Interviewer: The target is a DUF3791 domain-containing protein from Adlercreutzia, possibly just one domain of it: MGFDEEAVTDEQREACAVVVMRTMLEDWCDDTGAPFDDALDAFASSRTYELLFDFSSRQWAEGPDNLRFVWEQEKKNG

The starting binder is a nanobody, numbered sequentially along its chain: QVQLQESGGGLVQPGGSLRLSCAASGRPFSILAMSWFRQAPGKEREFVATAGVFGGGTFYADSVQGRFTVSRDNAKNTVYLQMNSLKPEDTAVYYCAIGFFGRSDSDYDYWGQGTQVTVSS

Backbone model:
Amino acid sequence: MGFDEEAVTDEQREACAVVVMRTMLEDWCDDTGAPFDDALDAFASSRTYELLFDFSSRQWAEGPDNLRFVWEQEKKNG
Amino acid sequence: QVQLQESGGGLVQPGGSLRLSCAASGRPFSILAMSWFRQAPGKEREFVATAGVFGGGTFYADSVQGRFTVSRDNAKNTVYLQMNSLKPEDTAVYYCAIGFFGRSDSDYDYWGQGTQVTVSS
């Protein structure tokens, strides 16, 4: 339960971010049929990835559906 | 095939330093966490340090905080552990591991064979 941001460490933020990323990519791959490693490589090159691991953004706390929405908007905007 | 190979272990006196390296081959691992664990005789394998995912941080077990520094060179698929102010309690086989992130063995998918570090007068 990492909802109290003053009590959350950077290690806990990274752990949450990794879970959010894995969950989003698994769901995206299930929907699209893409191999997981290809999806991971594509996501890791994105600005959305940079946002997720910039903990001041709080993207790590927003969950995988929000992360997917942000990534899909990035793809639209090129 | 993914293979991990640790190197740089050896015998060192208390207060001394060693630098461990672990080279990964097979595929790029720039995204994944690269971590160090250690196992002393008769003990369970324990977390030492993590170079987190790309863009992430570095994290340490309390017992090594301030003495050990983990770093990585993604171009070489290599993680390093600089160990300073070594103590006899640091004697162990040191393993590198690659996975998504965490302090548990189960968080990591790929493991090296280990390199012995012995701290003794």

Where do they meet?

Designer: On a largely helical surface that mixes acidic residues, including Glu11, Glu14 and Asp37, with nonpolar ones such as Val18, Met21 and Leu40. All the structures and binding effects here are computed, and none is measured.

Interviewer: If the binder acquires leucine 32 to glutamine and phenylalanine 101 to tryptophan, which way does predicted binding move?

Designer: Sharply downward. In CDR1, Leu32 grazes the target's Leu40, while Phe101 in CDR3 rests against its Glu11, Glu14, Ala15 and Val18. The variant has no reliable placement, so the cause is unclear.

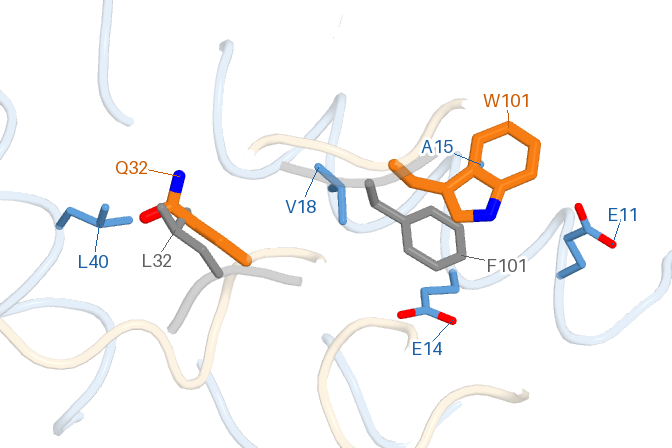
Leucine 32 to glutamine and phenylalanine 101 to tryptophan near target Glu11, Ala15 and Leu40, with old side chains gray, new ones orange and target residues blue. Only one of the repeated predictions is pictured each time, with dashes for its possible hydrogen bonds; the description keeps to bonds found in a majority of the models.

Interviewer: After phenylalanine 100 to tryptophan, does the binder hold on more or less avidly?

Designer: Much more avidly, the predictions suggest. This CDR3 position keeps the target's Val18, Met21, Arg22 and Phe36 and adds Leu40, although neighboring Phe101 loses Val18. The larger ring probably fills this mostly hydrophobic patch better. This becomes the current lead.

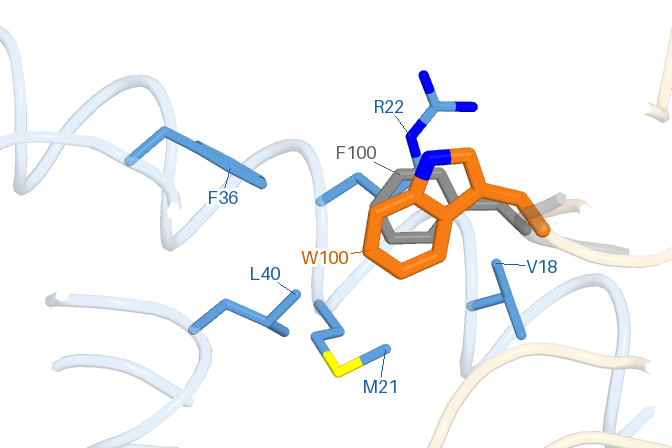
Phenylalanine 100 to tryptophan among target Val18, Met21, Arg22, Phe36 and Leu40.

Interviewer: With isoleucine 31 to leucine and glycine 57 to arginine, do we lose predicted affinity?

Designer: Yes, it falls. In CDR1, Leu31 keeps the target's Leu40 and Ala44. In CDR2, Arg57 trades a backbone hydrogen bond to target Glu14 for a salt bridge, and reaches target Phe53 and Phe55. Other contacts shift both ways, leaving the decline unexplained.

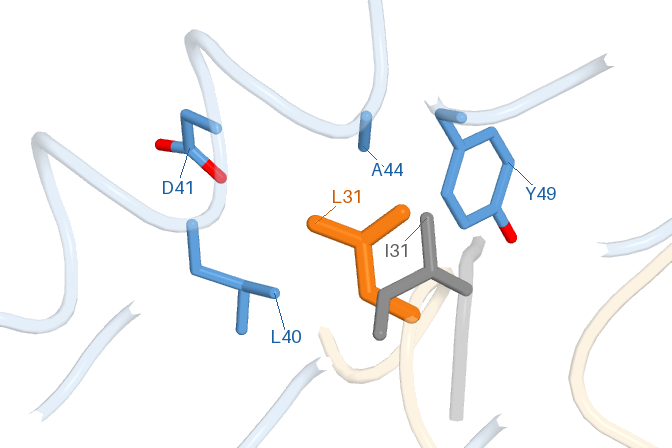
Isoleucine 31 to leucine beside target Leu40 and Ala44.

Interviewer: Does valine 53 to asparagine, with glycine 57 to arginine, raise, lower or preserve binding?

Designer: It raises predicted binding, and both substitutions stay. Asn53 in CDR2 gives up valine's packing against target Glu14 and Val18, but has backbone hydrogen bonds to Tyr49 as well as Glu14. Arg57 again pairs with Glu14, bonds to the target's Phe53 backbone and lies against its Phe55. Polar groups plausibly suit this acidic edge, though neither substitution earns the credit alone.

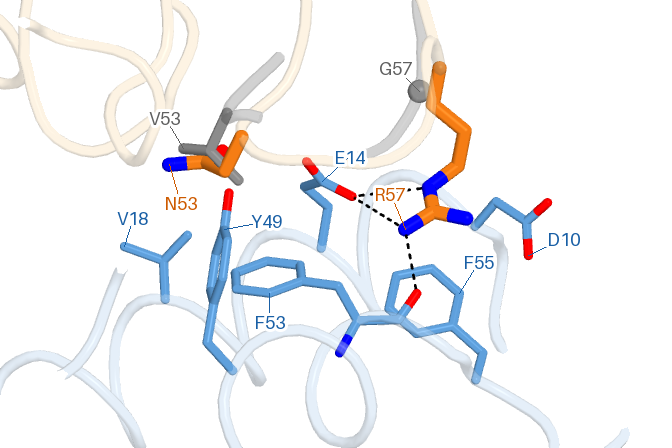
Valine 53 to asparagine and glycine 57 to arginine near target Glu14, Tyr49, Phe53 and Phe55.

Interviewer: Suppose someone swaps glycine 52 to histidine. Is that an upgrade?

Designer: No, a large predicted downgrade. Glycine in CDR2 hardly reaches target Glu14. Histidine hydrogen-bonds to it and touches target Phe53, but the binder's Asn53 loses both backbone bonds and its packing. The added bulk seems to displace its neighbor.

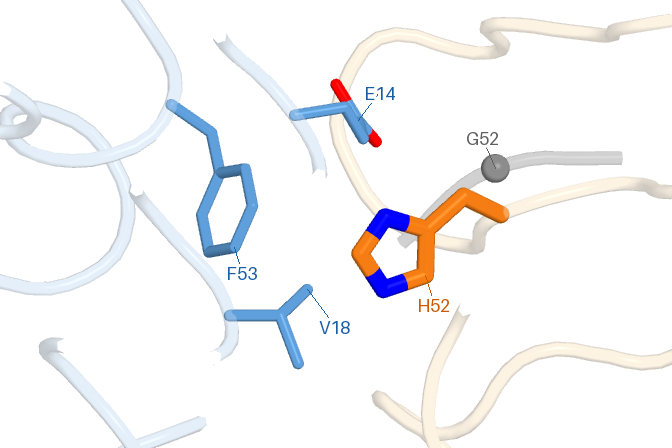
Glycine 52 to histidine near target Glu14, Val18 and Phe53.

Interviewer: Is phenylalanine 54 to leucine likely to strengthen binding?

Designer: No, it probably weakens it. The CDR2 ring touches the target's Tyr49, Glu50 and Phe53, whereas leucine reaches only Tyr49. Leucine may still take up room while offering less contact in return.

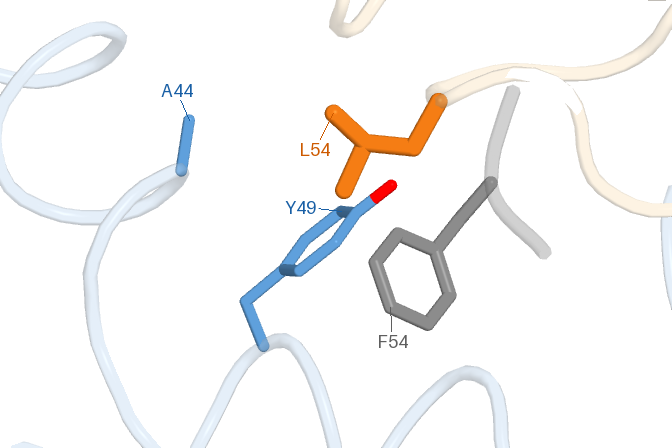
Phenylalanine 54 to leucine near target Ala44 and Tyr49, with the old binder overlaid on the new pose.

Interviewer: Give the current lead arginine 27 to serine and phenylalanine 59 to tryptophan. Where does binding go?

Designer: Far down, most likely. Arg27 in CDR1 forms salt bridges with target Asp37 and Asp41, which serine cannot do. Phe59 in CDR2 lies against target Asp10, Glu11 and Glu14. With no trustworthy pose for the variant, tryptophan's fit is unknown.

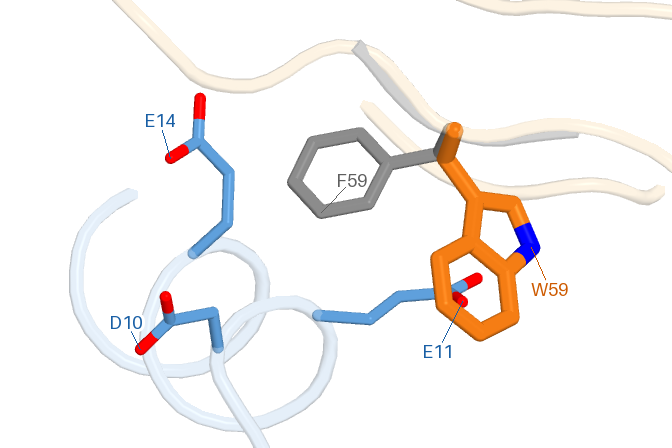
Phenylalanine 59 to tryptophan near target Asp10, Glu11 and Glu14, overlaid on the earlier pose.

Interviewer: Is binding tighter or looser after phenylalanine 59 to leucine and arginine 103 to tyrosine?

Designer: Much looser in the prediction, again without a dependable pose. The pair removes the ring at 59 and the charge that links CDR3's Arg103 to target Glu11. Either loss could matter.

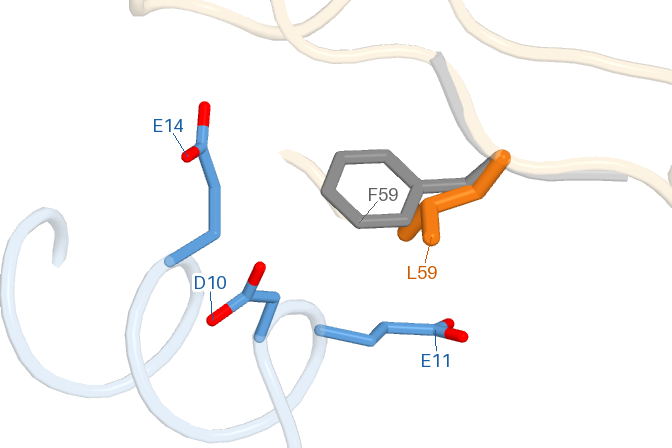
Phenylalanine 59 to leucine near target Asp10, Glu11 and Glu14, overlaid on the earlier pose.

Interviewer: Does phenylalanine 54 to glycine cost us affinity?

Designer: No, we gain predicted affinity, and this becomes the current lead. The ring's contacts disappear, and binder Arg27 loses target Asp41. But Gly54 makes a backbone hydrogen bond to target Glu14, and binder Asn53 now touches target Val18. Glycine's flexibility may let the loop settle in a way leucine and phenylalanine do not.

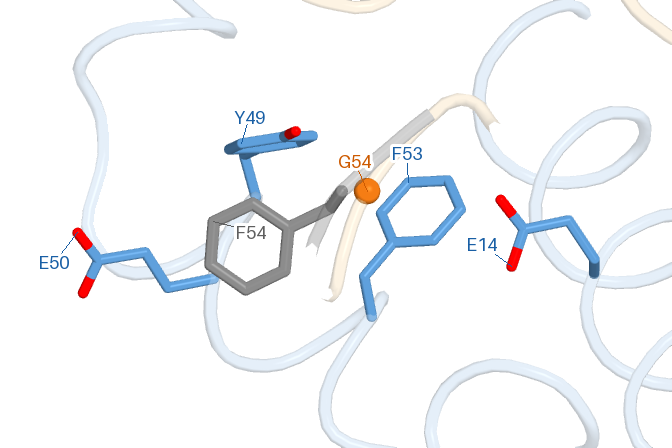
Phenylalanine 54 to glycine near target Glu14, Tyr49, Glu50 and Phe53.

Interviewer: What do arginine 27 to glutamate and glycine 52 to leucine do to binding together?

Designer: They lower it greatly in the prediction, and no convincing pose emerges. Glutamate could repel target Asp37, which arginine attracts, and leucine could crowd the spot beside target Glu14. Their effects cannot be separated.

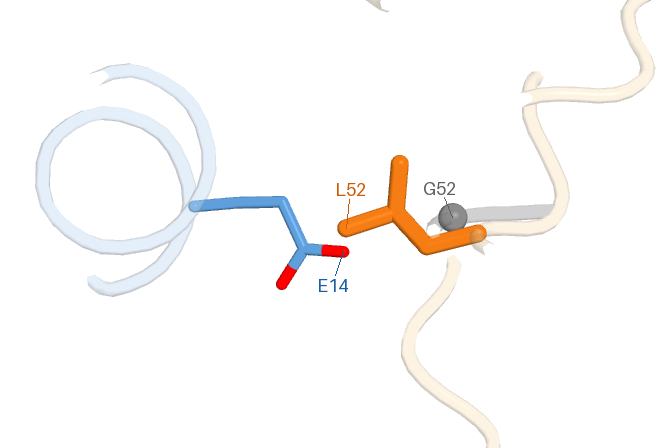
Glycine 52 to leucine near target Glu14, overlaid on the earlier pose.

Interviewer: Would arginine 27 to serine alone be an upgrade?

Designer: No, a steep predicted downgrade. Arginine's packing and salt bridge with target Asp37 vanish, and serine makes no lasting contact. This isolates position 27 and suggests it needs a long, positive side chain.

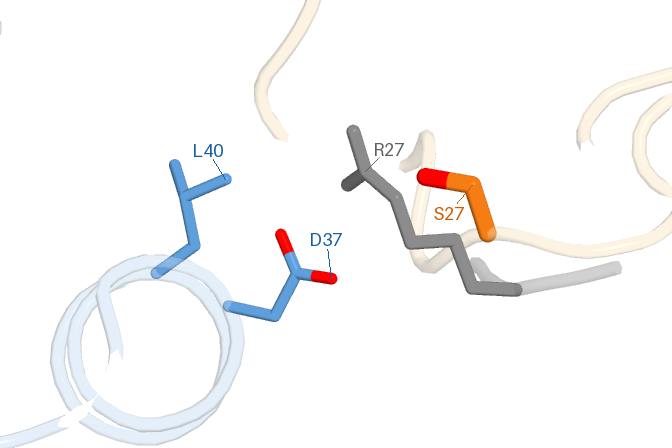
Arginine 27 to serine near target Asp37 and Leu40.

Interviewer: Are proline 28 to valine and phenylalanine 59 to valine likely to help?

Designer: No, they probably weaken binding severely, leaving the pose uncertain. Pro28 in CDR1 only brushes target Asp41, while Phe59 covers three acidic residues. The missing ring is a suspect, but position 59 has never changed alone.

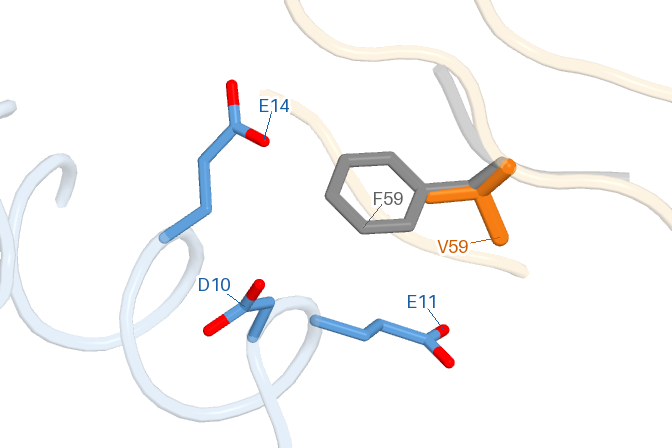
Phenylalanine 59 to valine near target Asp10, Glu11 and Glu14.

Interviewer: If the current lead acquires glycine 54 to glutamine, which way does binding move?

Designer: Well downward, most likely. Glutamine bonds to the target's Ala44 backbone and touches Tyr49, but the Glu14 bond goes. Binder Asn53 also exchanges its backbone bonds and Val18 contact for other contacts with target Tyr49. The loop appears to shift away from Glu14.

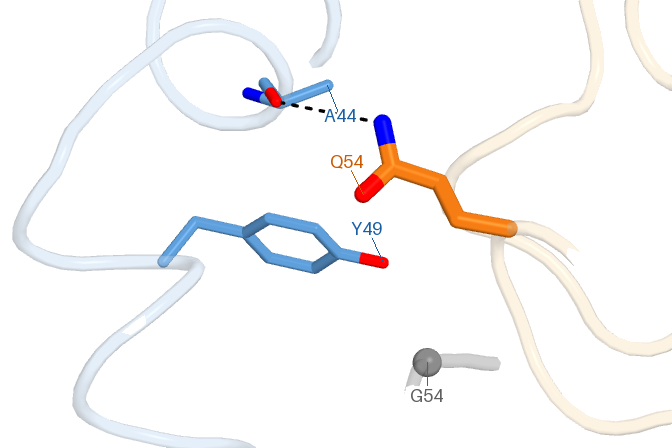
Glycine 54 to glutamine near target Ala44 and Tyr49, with the old binder overlaid on the new pose.

Interviewer: After glycine 54 to leucine and glycine 55 to glutamine, is binding more or less avid?

Designer: Far less avid, by prediction. Leu54 trades the target's Glu14 for Tyr49, and Gln55 presses on target Phe53, which glycine only skims. Binder Asn53 again loses its backbone bonds, which the new contacts apparently cannot replace.

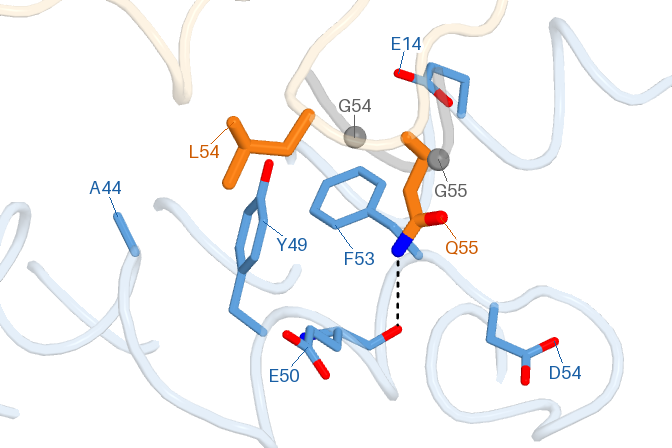
Glycine 54 to leucine and glycine 55 to glutamine near target Glu14, Tyr49 and Phe53.

Interviewer: With glycine 55 to arginine and arginine 57 to aspartate, do we lose affinity?

Designer: Yes, predicted affinity falls heavily. Arg55 touches target Phe53, but Asp57 replaces the salt bridge with a negative charge beside target Glu14, and binder Gly54 loses its bond there. Repulsion is plausible, though not isolated.

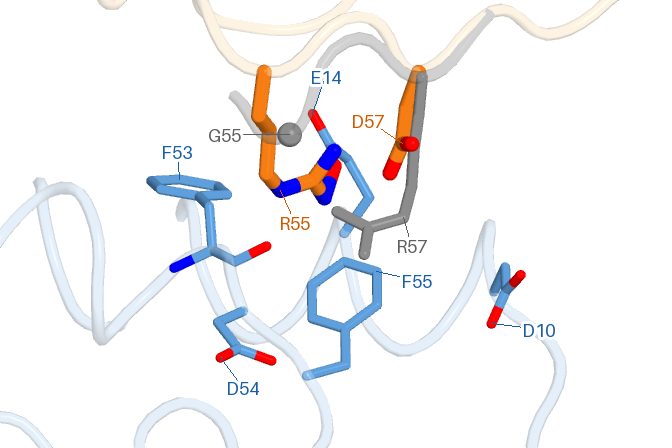
Glycine 55 to arginine and arginine 57 to aspartate near target Glu14, Phe53 and Phe55.

Interviewer: Do proline 28 to isoleucine and aspartate 105 to glutamate raise, lower or preserve binding?

Designer: They raise predicted binding, and both carry forward. Neither Ile28 nor CDR3's Glu105 steadily touches the target, so the effect looks indirect. Binder Arg27 moves its salt bridging from target Asp37 to Asp38 and Asp41, while binder Phe29 gains contact with Asp37. CDR1 may be reseating, but either substitution could be responsible.

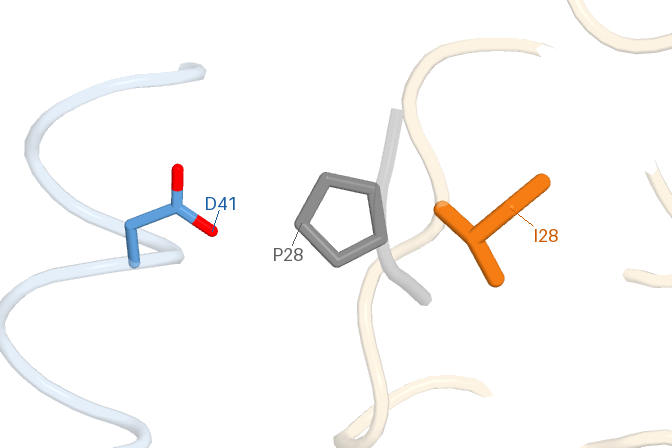
Proline 28 to isoleucine near target Asp41.

Interviewer: Suppose someone swaps arginine 103 to leucine. An upgrade?

Designer: No, a major predicted downgrade. Leucine touches target Glu11 but cannot form the salt bridge, and binder Arg57 also loses its bridge to Glu14. Charge seems to matter more here than contact alone.

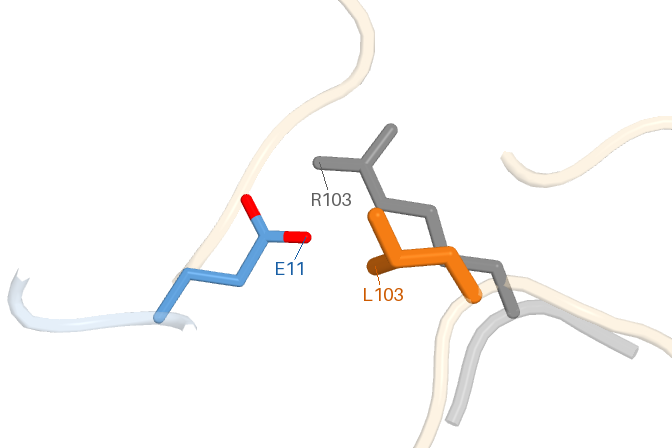
Arginine 103 to leucine beside target Glu11.

Interviewer: Are isoleucine 31 to glutamine and glycine 54 to phenylalanine likely to strengthen binding?

Designer: No, they probably weaken it greatly. Polar Gln31 keeps the target's Leu40 and Tyr49 but loses Met21 and Ala44. Phe54 recovers its old packing at the expense of the Glu14 bond. Both may contribute.

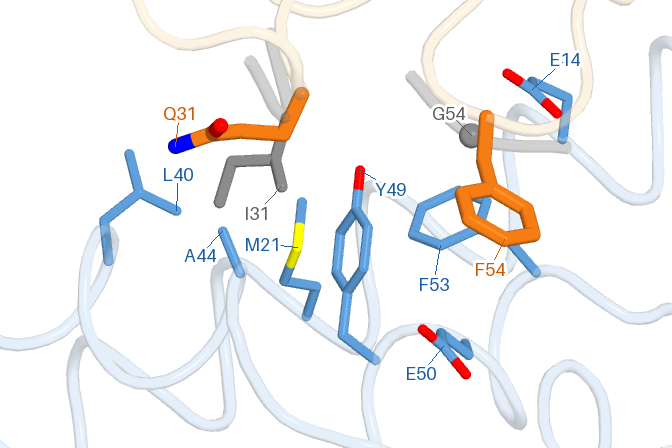
Isoleucine 31 to glutamine and glycine 54 to phenylalanine near target Glu14, Met21, Leu40 and Tyr49.

Interviewer: Which design comes out best?

Designer: The one carrying Ile28, Asn53, Gly54, Arg57, Trp100 and Glu105. It has a confidently modelled interface and far better predicted binding than the start: QVQLQESGGGLVQPGGSLRLSCAASGRIFSILAMSWFRQAPGKEREFVATAGNGGGRTFYADSVQGRFTVSRDNAKNTVYLQMNSLKPEDTAVYYCAIGWFGRSESDYDYWGQGTQVTVSS

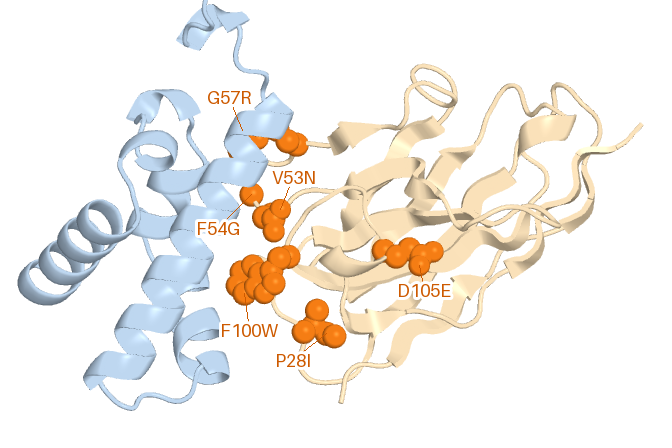
The final complex, with the target pale blue, the binder pale orange and changed side chains as orange spheres.

Interviewer: What does this target want from a binder?

Designer: The predictions favor a large aromatic, Trp100, on the patch around target Val18, Met21 and Phe36, with hydrophobic Ile31 nearby. They favor arginines facing the target's acids: 27 at Asp38 and Asp41, 57 at Glu14, and 103 at Glu11. Phe59 and Phe101 look worth keeping, though neither is changed alone. In CDR2, they favor glycines at 52 and 54, with Asn53 and Gly54 making backbone bonds to target Glu14. They disfavor removing or reversing those positive charges, and adding bulk that buys new contacts at the cost of those backbone bonds.